The surface that this nanobody covers on its target, a VOC family protein from Cohnella, is a patch of β-strands bordered by loops. The strands present small and aliphatic side chains among charged ones, while the loops contribute several prolines along with acidic and basic groups.

The target sequence is: MNILETALLANDLEPIKRFYMDTLGLSVATETEERVSFRAGASRLTFERSADVANPYYHFAFNVSTSRMETALEWLEAKGVEVRFVRGSRIVHSESWNSESVYFGDPAGNVVELIARHSLPGGSSEPYHPGSVFGISEIGLPADDVPALSAYLQDVAGVDVYRREDVSFAPLGDEEGLFILSSVGRTWLGSEQPSVVYPLRVALRQEGRDLPRILHYPYSLEFR

The starting nanobody, of 126 residues, is: QVQLVESGGGLVQPGGSLRLSCAASGSDSDNVMRGWYRQAPGKQRELVAHIINGAFINYADSVKGRFTISRDNAKNTVYLQMNSLKPEDTAVYYCNEIDLDALFRVSASDEGYRSWGQGTQVTVSS

A model of the two together, with the target as the first chain:
């Protein structure tokens, strides 16, 4: 599944722009007073300014091409970004996903992840740098009924369950891009923040009919 | 086109309770956020609570555990139950409705996606 864009809300774009542009080194694709869009490889990470939704926050991940996740950890800490501990480690190893991840926060309280998926071709032994980001890997979708949302998205987006799901958690898509369905109130991995439903938009690179709203959720889905 | 009418404000002693109501008319969308905001004298308007699509609720930290937002779909009315009131809760309380489809449109000055009520005064004083 190829995520072309995620559009998220933020109360203040200035700290967001400083973080993603100056700290993380992503280039700006477009900018107005009301929105900013960053290049994340082939994907766009977009923030829309909103004074109406207080303290919106999300979980999302970037795919990175480095096979040396310790260099991403070092790079982030050299920039003053605190990499979080998950189960006693700052680098999270997943045997079942064949991946390594690091987790950190942004100024808006977003739970941000860099993930290296070792089963993807084109991995590099070079140290991490901002150019290692090649796409949006994950977008979190909190749900009050994970099985129902999972079945719906498998039908309308033509995606499959990645590895496995349960009643509270469902990764949908593939290693290039996942919806991460999580029960409302479940803690986002790499944080102490519960998953909360906030408005968002996702655009996919595939055929399909646009959905201005997914079921009863404030989530829109576009197909390009 | 959406009209919002607040009611239920008044004077109450510290530790008391009030229930605010916000009746909406002219709204056909169910992809909306309904919320309560407040503005104390000399301060900016701040969020108190909101409900997204009649289901997903958030509160400001200052009111968690004391205030409850709820909705009666049949009456198209949103309520704010305010318990354990403090002098700091003294403000004009406004309800609003936000068209969630419009939130992701690019617009420099578009205010048409939000509607506000006239406000209701809450005064917490001994």
């Amino acid at each position: 599944m190829n995520i072309l864009e995620t559009a998220l809300l933020a109360n203040d774009l200035e700290p967001i722009k400083r973080f993603y542009m100056d700290t993380l080194g992503l280039s700006v694709a477009t900018e107005t007073e009301e929105r900013v869009s960053f290049r994340a490889g082939a994907s766009r990470l977009t923030f829309e300014r909103s004074a109406d939704v207080a303290n919106p926050y999300y979980h999302f991940a970037f795919n990175v091409s480095t096979s040396r996740m310790e260099t991403a950890l070092e790079w982030l800490e050299a920039k003053g970004v605190e990499v979080r501990f998950v189960r006693g480690s700052r680098i999270v190893h997943s045997e079942s996903w064949n991946s390594e991840s690091v987790y950190f926060g942004d100024p808006a309280g977003n739970v941000v992840e860099l993930i290296a998926r070792h089963s993807l071709p084109g991995g590099s032994s070079e140290p991490y740098h901002p150019g290692s980001v090649f796409g949006i890997s994950e977008i979190g979708l909190p749900a009050d009924d994970v099985p129902a949302l999972s079945a719906y998205l498998q039908d309308v987006a033509g995606v499959d369950v990645y590895r496995r799901e349960d009643v509270s958690f469902a990764p949908l898509g593939d290693e290039e891009g996942l919806f991460i369905l999580s029960s409302v109130g479940r803690t986002w991995l790499g944080s102490e923040q519960p998953s909360v439903v906030y408005p968002l938009r996702v655009a996919l690179r595939q055929e399909g009919r646009d959905l201005p709203r997914i079921l009863h959720y404030p989530y829109s889905l576009e197909f390009r | 086109q959406v009209q919002l009418v607040e009611s239920g404000g008044g004077l109450v002693q510290p530790g008391g309770s009030l229930r605010l109501s916000c009746a909406a008319s002219g709204s056909d969308s169910d992809n909306v956020m309904r919320g309560w905001y407040r503005q104390a004298p000399g301060k900016q308007r701040e969020l108190v609570a909101h409900i997204i699509n009649g289901a997903f609720i958030n509160y400001a930290d200052s009111v968690k555990g004391r205030f409850t937002i709820s909705r009666d779909n049949a009456k198209n009315t949103v309520y704010l139950q305010m318990n354990s009131l403090k002098p700091e809760d003294t403000a004009v309380y406004y309800c609003n409705e936000i068209d969630l489809d419009a939130l992701f449109r690019v617009s420099a000055s578009d205010e048409g996606y939000r509607s506000w009520g006239q406000g209701t005064q809450v005064t917490v004083s001994s």

Residues are numbered sequentially along each chain, not by an antibody scheme. All structures and binding changes here are computed predictions, and none has been measured.

In the starting complex, binder F104 in CDR3 lies against target A7, L8, L9, E48, P199, L200 and R201. Binder F56 in CDR2 rests on target D144, V197, H216, Y217 and P218. Salt bridges join binder D30 to target R213 and binder R114 to target D52. Each variant is made from, and compared with, the parent sequence, meaning the best design up to that point.

Following D101→E/A108→R, the complex shows improved predicted binding. Both positions lie in CDR3. The aspartate only grazes target P212, whereas glutamate, one methylene longer, rests against it. The alanine hardly reaches target E34, while arginine forms a salt bridge with target E48. Greater reach and complementary charge plausibly outweigh the loss of a hydrogen bond between binder N58 and target Y198, although the two contributions cannot be separated. This variant becomes the parent sequence.

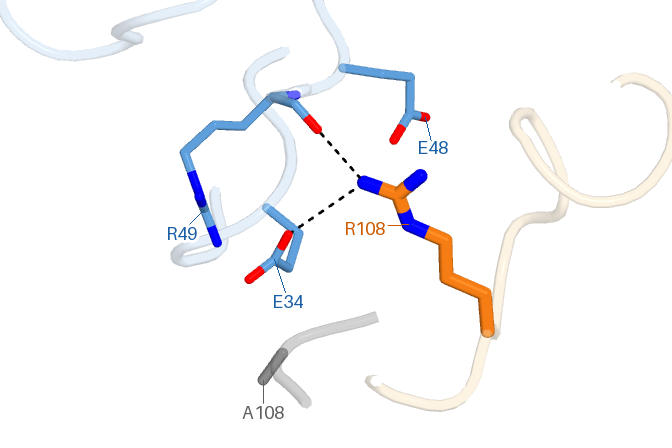
A108→R is shown near target E34, E48 and R49, with the old binder laid onto the new pose, the old side chain gray, the new one orange and target residues blue. These views use one predicted model apiece and draw its polar contacts as dashes; a bond that most other predictions lack is treated as absent in the text.

The computed verdict on H50→F/F56→K/R108→N is greatly reduced binding. In the parent, H50 in CDR2 brushes target D52, V53 and A54, F56 covers the patch around target Y217, and R108 pairs with target E48. The variant cannot be placed reliably on the target, so its contacts are unknown. Giving up both an aromatic surface and a salt bridge is a likely cause, and the parent is retained.

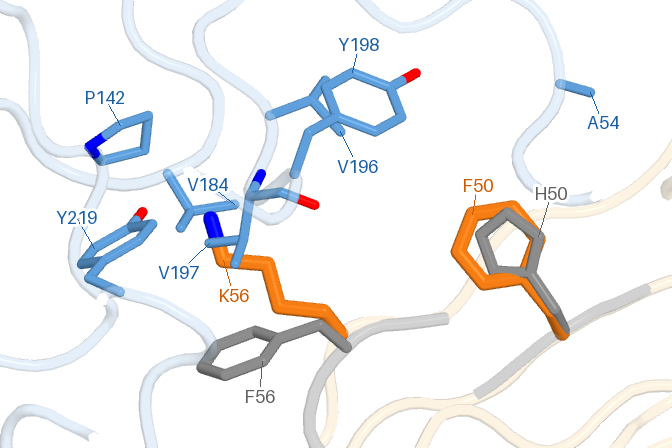
F56→K and H50→F are laid onto the earlier design's pose, near target A54, V197, Y198 and Y219.

After F56→Y/E101→D/G112→R, the binder is expected to lose affinity relative to the parent sequence. Tyrosine keeps the packing of phenylalanine and adds hydrogen bonds to target D144 and H216. In CDR3, the shortened residue 101 withdraws from target P212, and position 112 makes no lasting contact in either form. Extra hydrogen bonds need not pay, because polar groups must shed water to form them, but the other substitutions could also account for the loss. None is kept.

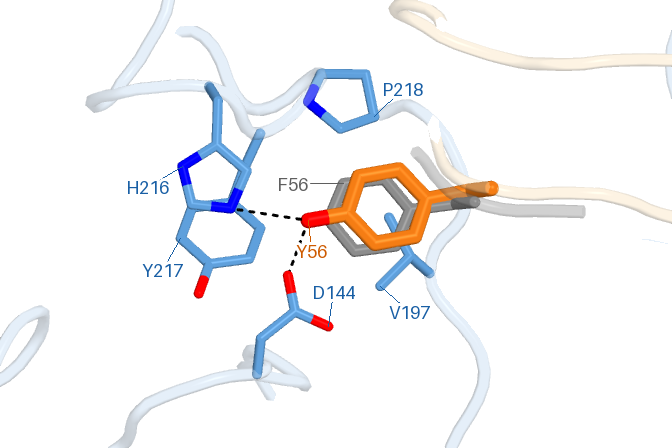
F56→Y is shown with target D144, V197, H216, Y217 and P218.

Following N53→V/E101→M/F104→L, the modelled complex shows severely impaired binding. Valine in CDR2 cannot reproduce the hydrogen bond from N53 to the backbone of target H216. Methionine still lies against target P212, but leucine at 104 no longer reaches target A7 and L8. Elsewhere, binder D30 loses its salt bridge, and framework residues Y37 and L47 lose contacts with target D52 and A54. The weakening appears to spread across the interface, and the parent stands.

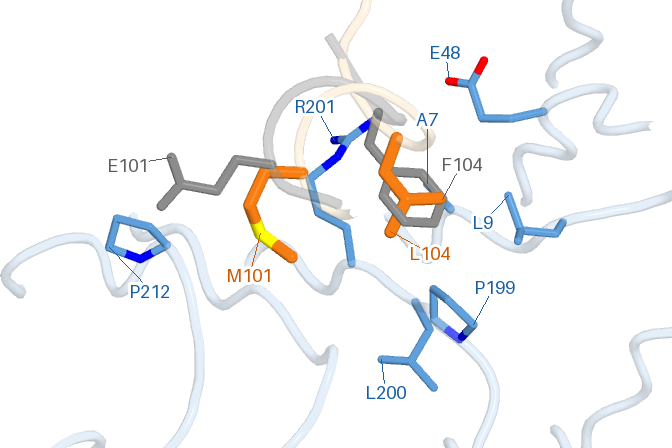
F104→L and E101→M are shown with target A7, L9, P199, R201 and P212.

The verdict on I52→L/L100→M/F104→R is a large drop in predicted binding. In the parent, I52 in CDR2 contacts target P199 and P218, which L100 in CDR3 only skims. No dependable arrangement emerges for the variant. Arginine at 104 would bring a charge into a largely nonpolar site beside target R201, which makes it a reasonable suspect, though it is not tested alone. The variant is discarded.

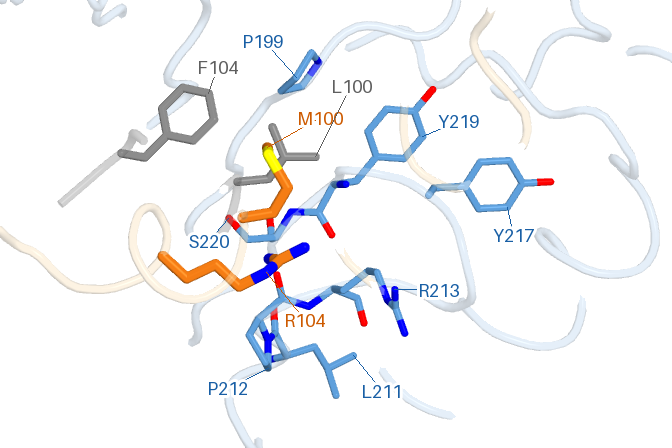
F104→R and L100→M are laid onto the earlier design's pose, with target P199, P212, R213 and Y217 among the residues drawn.

After N53→A/F56→Y/E101→W, the binder is predicted to have lower affinity than the parent sequence. Alanine gives up the hydrogen bond to target H216, instead touching target P218 and bonding through its backbone to target R213. Tyrosine again bonds to target D144 and H216, and tryptophan spreads over target P212 and S220. However, binder D30 loses its salt bridge and binder N31 trades packing on target R213 for a hydrogen bond. The new contacts apparently do not compensate, so the parent is kept.

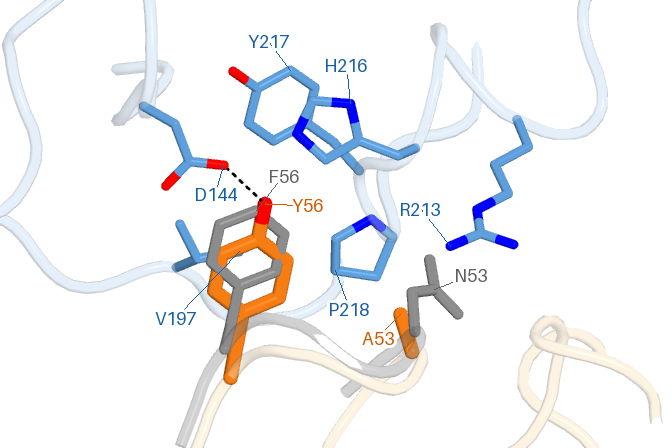
F56→Y and N53→A are shown with target D144, R213, H216 and P218.

Following N31→Q/F56→Y, the complex shows impaired computed binding. Glutamine in CDR1 stays against target R213 and adds a hydrogen bond to the backbone of target P212. Tyrosine makes the same bonds as before, while binder L103 loses contact with target P199. Every variant carrying Y56 has fallen short despite different accompanying substitutions, which suggests, without proving, that the hydroxyl costs more than it returns. The parent is unchanged.

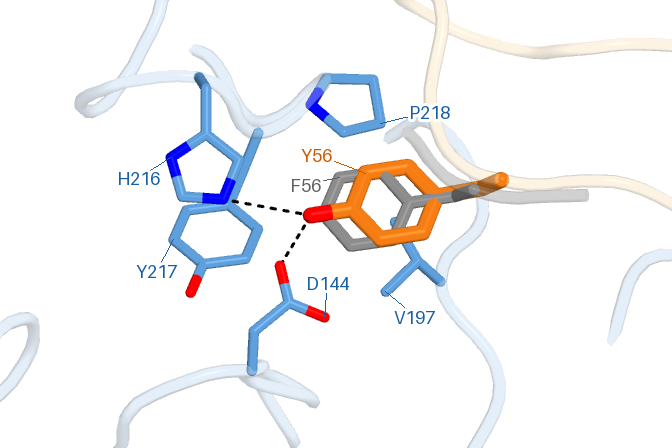
F56→Y is shown among target D144, V197, H216, Y217 and P218.

The modelled verdict on F56→L/L100→Y/L103→F is sharply reduced binding. The variant removes the aromatic ring from CDR2 and adds rings in CDR3, where L100 lies near target P199 and P218, and L103 sits on target L9 and P199. Its position on the target is too uncertain to assign contacts. Leucine may cover less surface at 56, and the larger CDR3 residues may crowd the prolines. These substitutions are dropped.

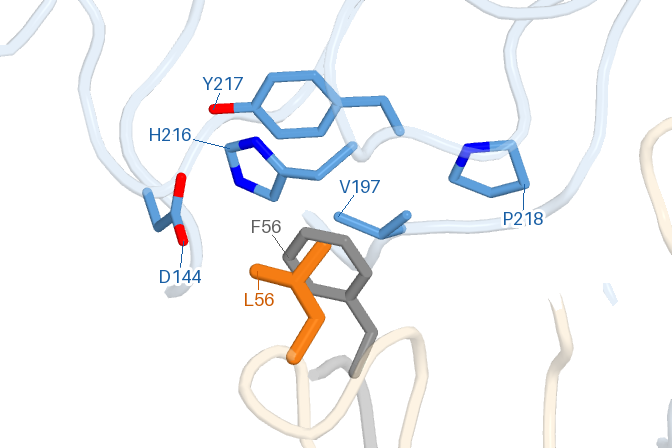
F56→L is shown beside target D144, V197, H216, Y217 and P218.

After N31→K/E101→K, the binder shows a predicted loss in affinity relative to the parent sequence. Lysine at 31 still lies against target R213, but lysine at 101 leaves target P212. The salt bridge from binder D30 disappears, as does the contact of binder L103 with target L9. Added positive charge near target R213 is a plausible source of the disturbance, and the parent remains in place.

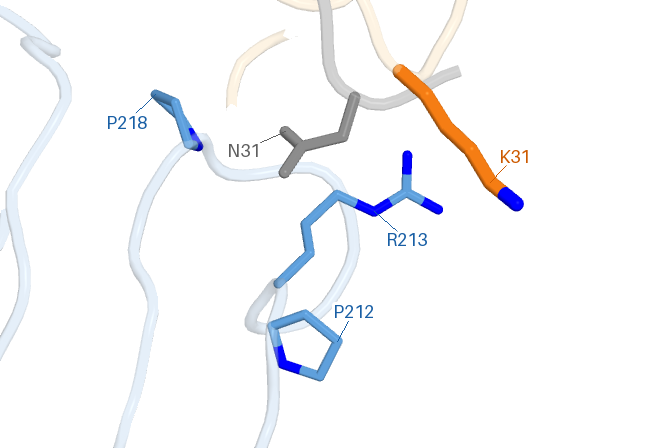
N31→K is shown with target P212, R213 and P218.

Following L100→I/V106→G, the complex shows improved modelled binding. Isoleucine, which branches closer to the backbone, settles onto target P199 and P218 where leucine makes only glancing contact. Farther along CDR3, valine scarcely meets target R35, whereas glycine forms a backbone hydrogen bond to target E48, perhaps because it lets the loop bend more freely. Binder E101 loses its packing on target P212, so that contact seems dispensable. Both substitutions enter the parent sequence.

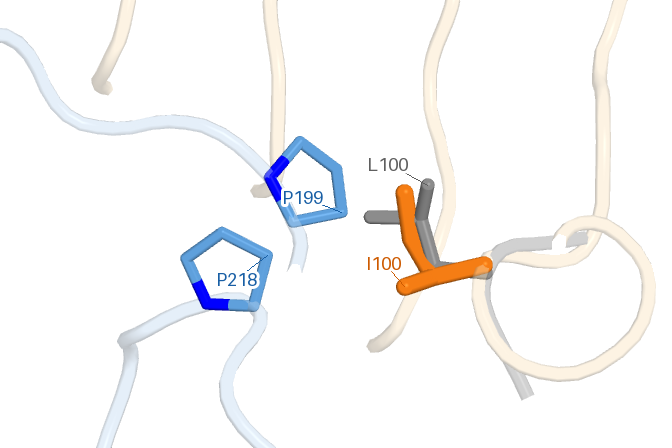
L100→I is shown with target P199 and P218.

The verdict on M33→L/I52→T/R105→S is improved predicted binding. Leucine in CDR1 loosens the contact that methionine makes with target D52 and V53, and threonine in CDR2 releases target P199 and P218. Serine in CDR3 just reaches target R35, replacing an arginine with no stable partner. These local changes do not explain the gain.

Nearby, binder Y37 shifts its hydrogen bond from the backbone of target D52 to the side chain, binder H50 bonds to that backbone, and binder N58 meets target V53, although binder N53 loses its bond to target H216. The substitutions may therefore let this face of the nanobody sit better against the target loop. All three are carried forward.

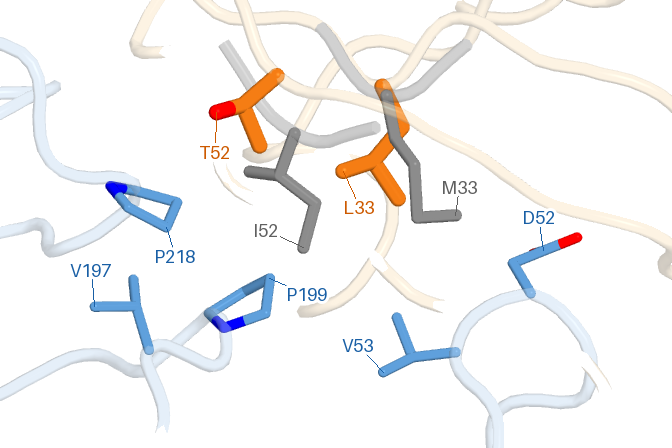
M33→L and I52→T are shown with target D52, V53, V197, P199 and P218.

After I57→T/Y113→G, the binder is expected to show roughly the same affinity as the parent sequence. Neither position 57 in CDR2 nor 113 in CDR3 holds a lasting contact before or after, consistent with their tolerance of change. Binder L47 gains contact with target D52, while binder H50, F56 and N58 each give up an interaction, with little apparent net effect. The parent is retained.

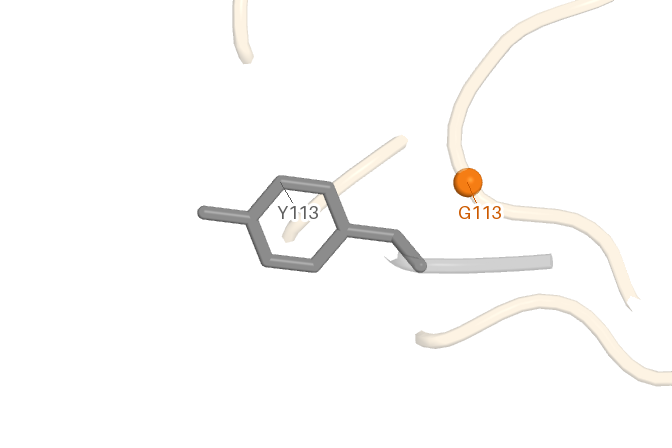
Y113→G is shown with no target residue close enough to be drawn.

Following D28→I/I57→T/S107→R, the complex shows improved computed binding. Position 28 in CDR1 and position 57 remain without steady partners, and arginine at 107 in CDR3, like serine, only brushes target E34. The contacts thus offer no explanation. Removing an acid and adding a base might improve longer-range attraction to the acidic region around target E34 and E48, but this is conjecture. The variant becomes the parent sequence.

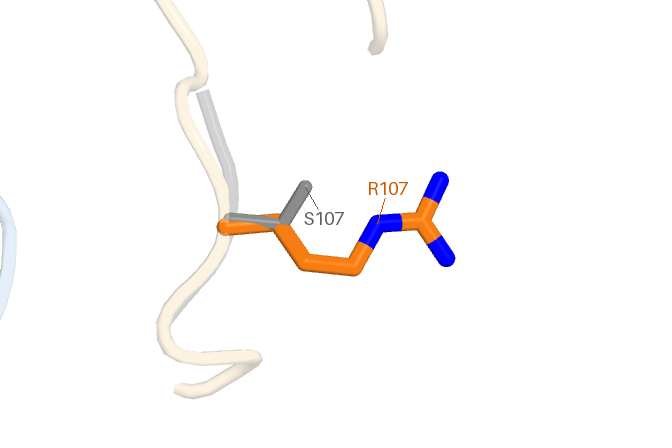
S107→R is shown without target residues, none being near enough to draw.

The predicted verdict on N58→E/I100→M is reduced binding. Glutamate in CDR2 preserves the packing on target A54 and the hydrogen bond to its backbone, but brings a negative charge toward the loop bearing target D52. Methionine contacts target L9 and P199 in place of P218. Binder D30 also loses its packing and salt bridge with target R213. Either substitution could be responsible, and neither is kept.

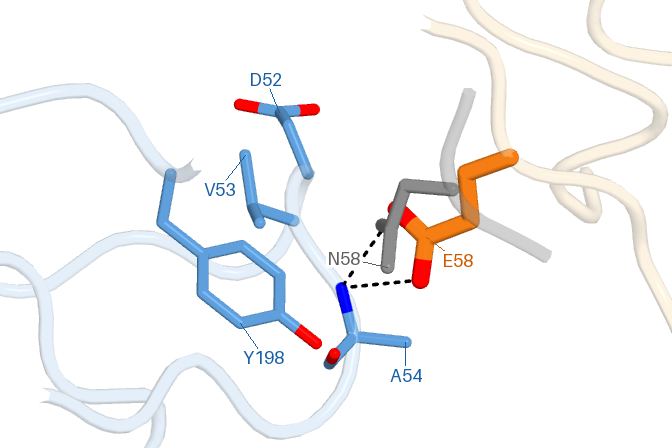
N58→E is shown with target D52, V53, A54 and Y198.

After D30→Q/F104→L, the binder is predicted to lose affinity relative to the parent sequence. Glutamine in CDR1 keeps the backbone hydrogen bond to target R213, but loses the packing and, being neutral, the salt bridge. Leucine retains much of the site occupied by phenylalanine, yet loses contact with target E48 and a backbone hydrogen bond to target R35. Both changes plausibly weaken the interface, and the variant is set aside.

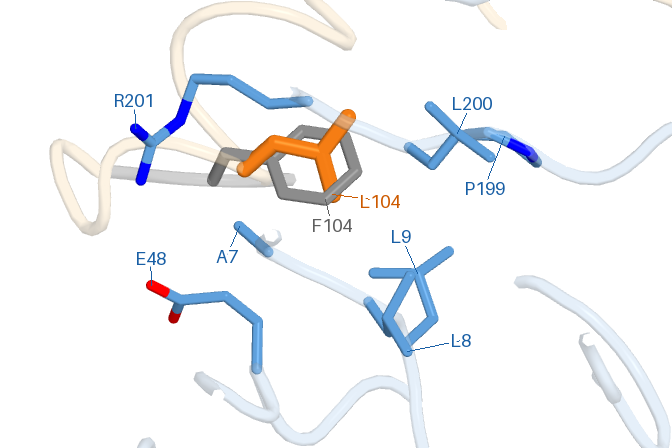
F104→L is shown with target A7, L8, L9, E48, P199, L200 and R201.

The best design overall therefore carries D28→I/M33→L/I52→T/I57→T/L100→I/D101→E/R105→S/V106→G/S107→R/A108→R. Its interface is modelled with confidence, and its predicted binding is far better than that of the starting nanobody.

Its sequence is: QVQLVESGGGLVQPGGSLRLSCAASGSISDNVLRGWYRQAPGKQRELVAHITNGAFTNYADSVKGRFTISRDNAKNTVYLQMNSLKPEDTAVYYCNEIDIEALFSGRRSDEGYRSWGQGTQVTVSS

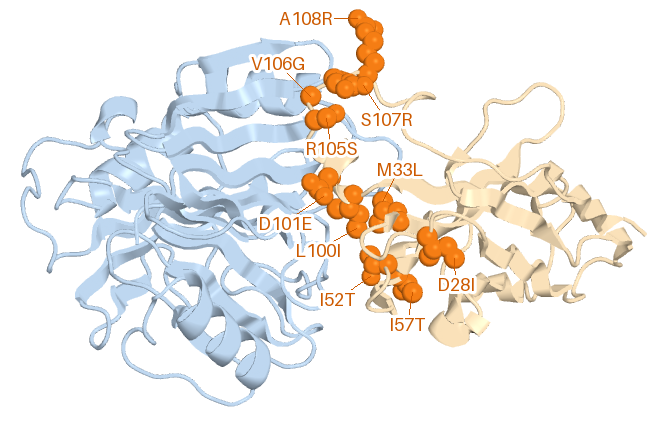
The whole final complex is shown with the target pale blue, the binder pale orange and the side chains that differ from the start as orange spheres.

The predictions favor a binder built around two phenylalanines, F104 on the target strands bearing L9 and L200, and F56 against target V197, H216 and Y217. Aliphatic I100 and L103 suit the neighboring target prolines. Around this core, the favored arrangement pairs an acidic D30 with target R213, and presents R114 and the Y37 hydroxyl to target D52. It keeps neutral asparagines at binder positions 31, 53 and 58, and a glycine at 106 whose backbone reaches target E48. Arginines at 107 and 108 lie near target E34, although neither forms a salt bridge in the final model.

Because the substitutions come in groups, each individual preference is an inference. On that basis, the predictions argue against replacing either phenylalanine with a smaller or charged residue, adding a hydroxyl at 56, placing longer or aromatic side chains at 100 and 103, or bringing lysines close to target R213. They favor preserving the aromatic packing and the D30 salt bridge over adding hydrogen bonds for their own sake.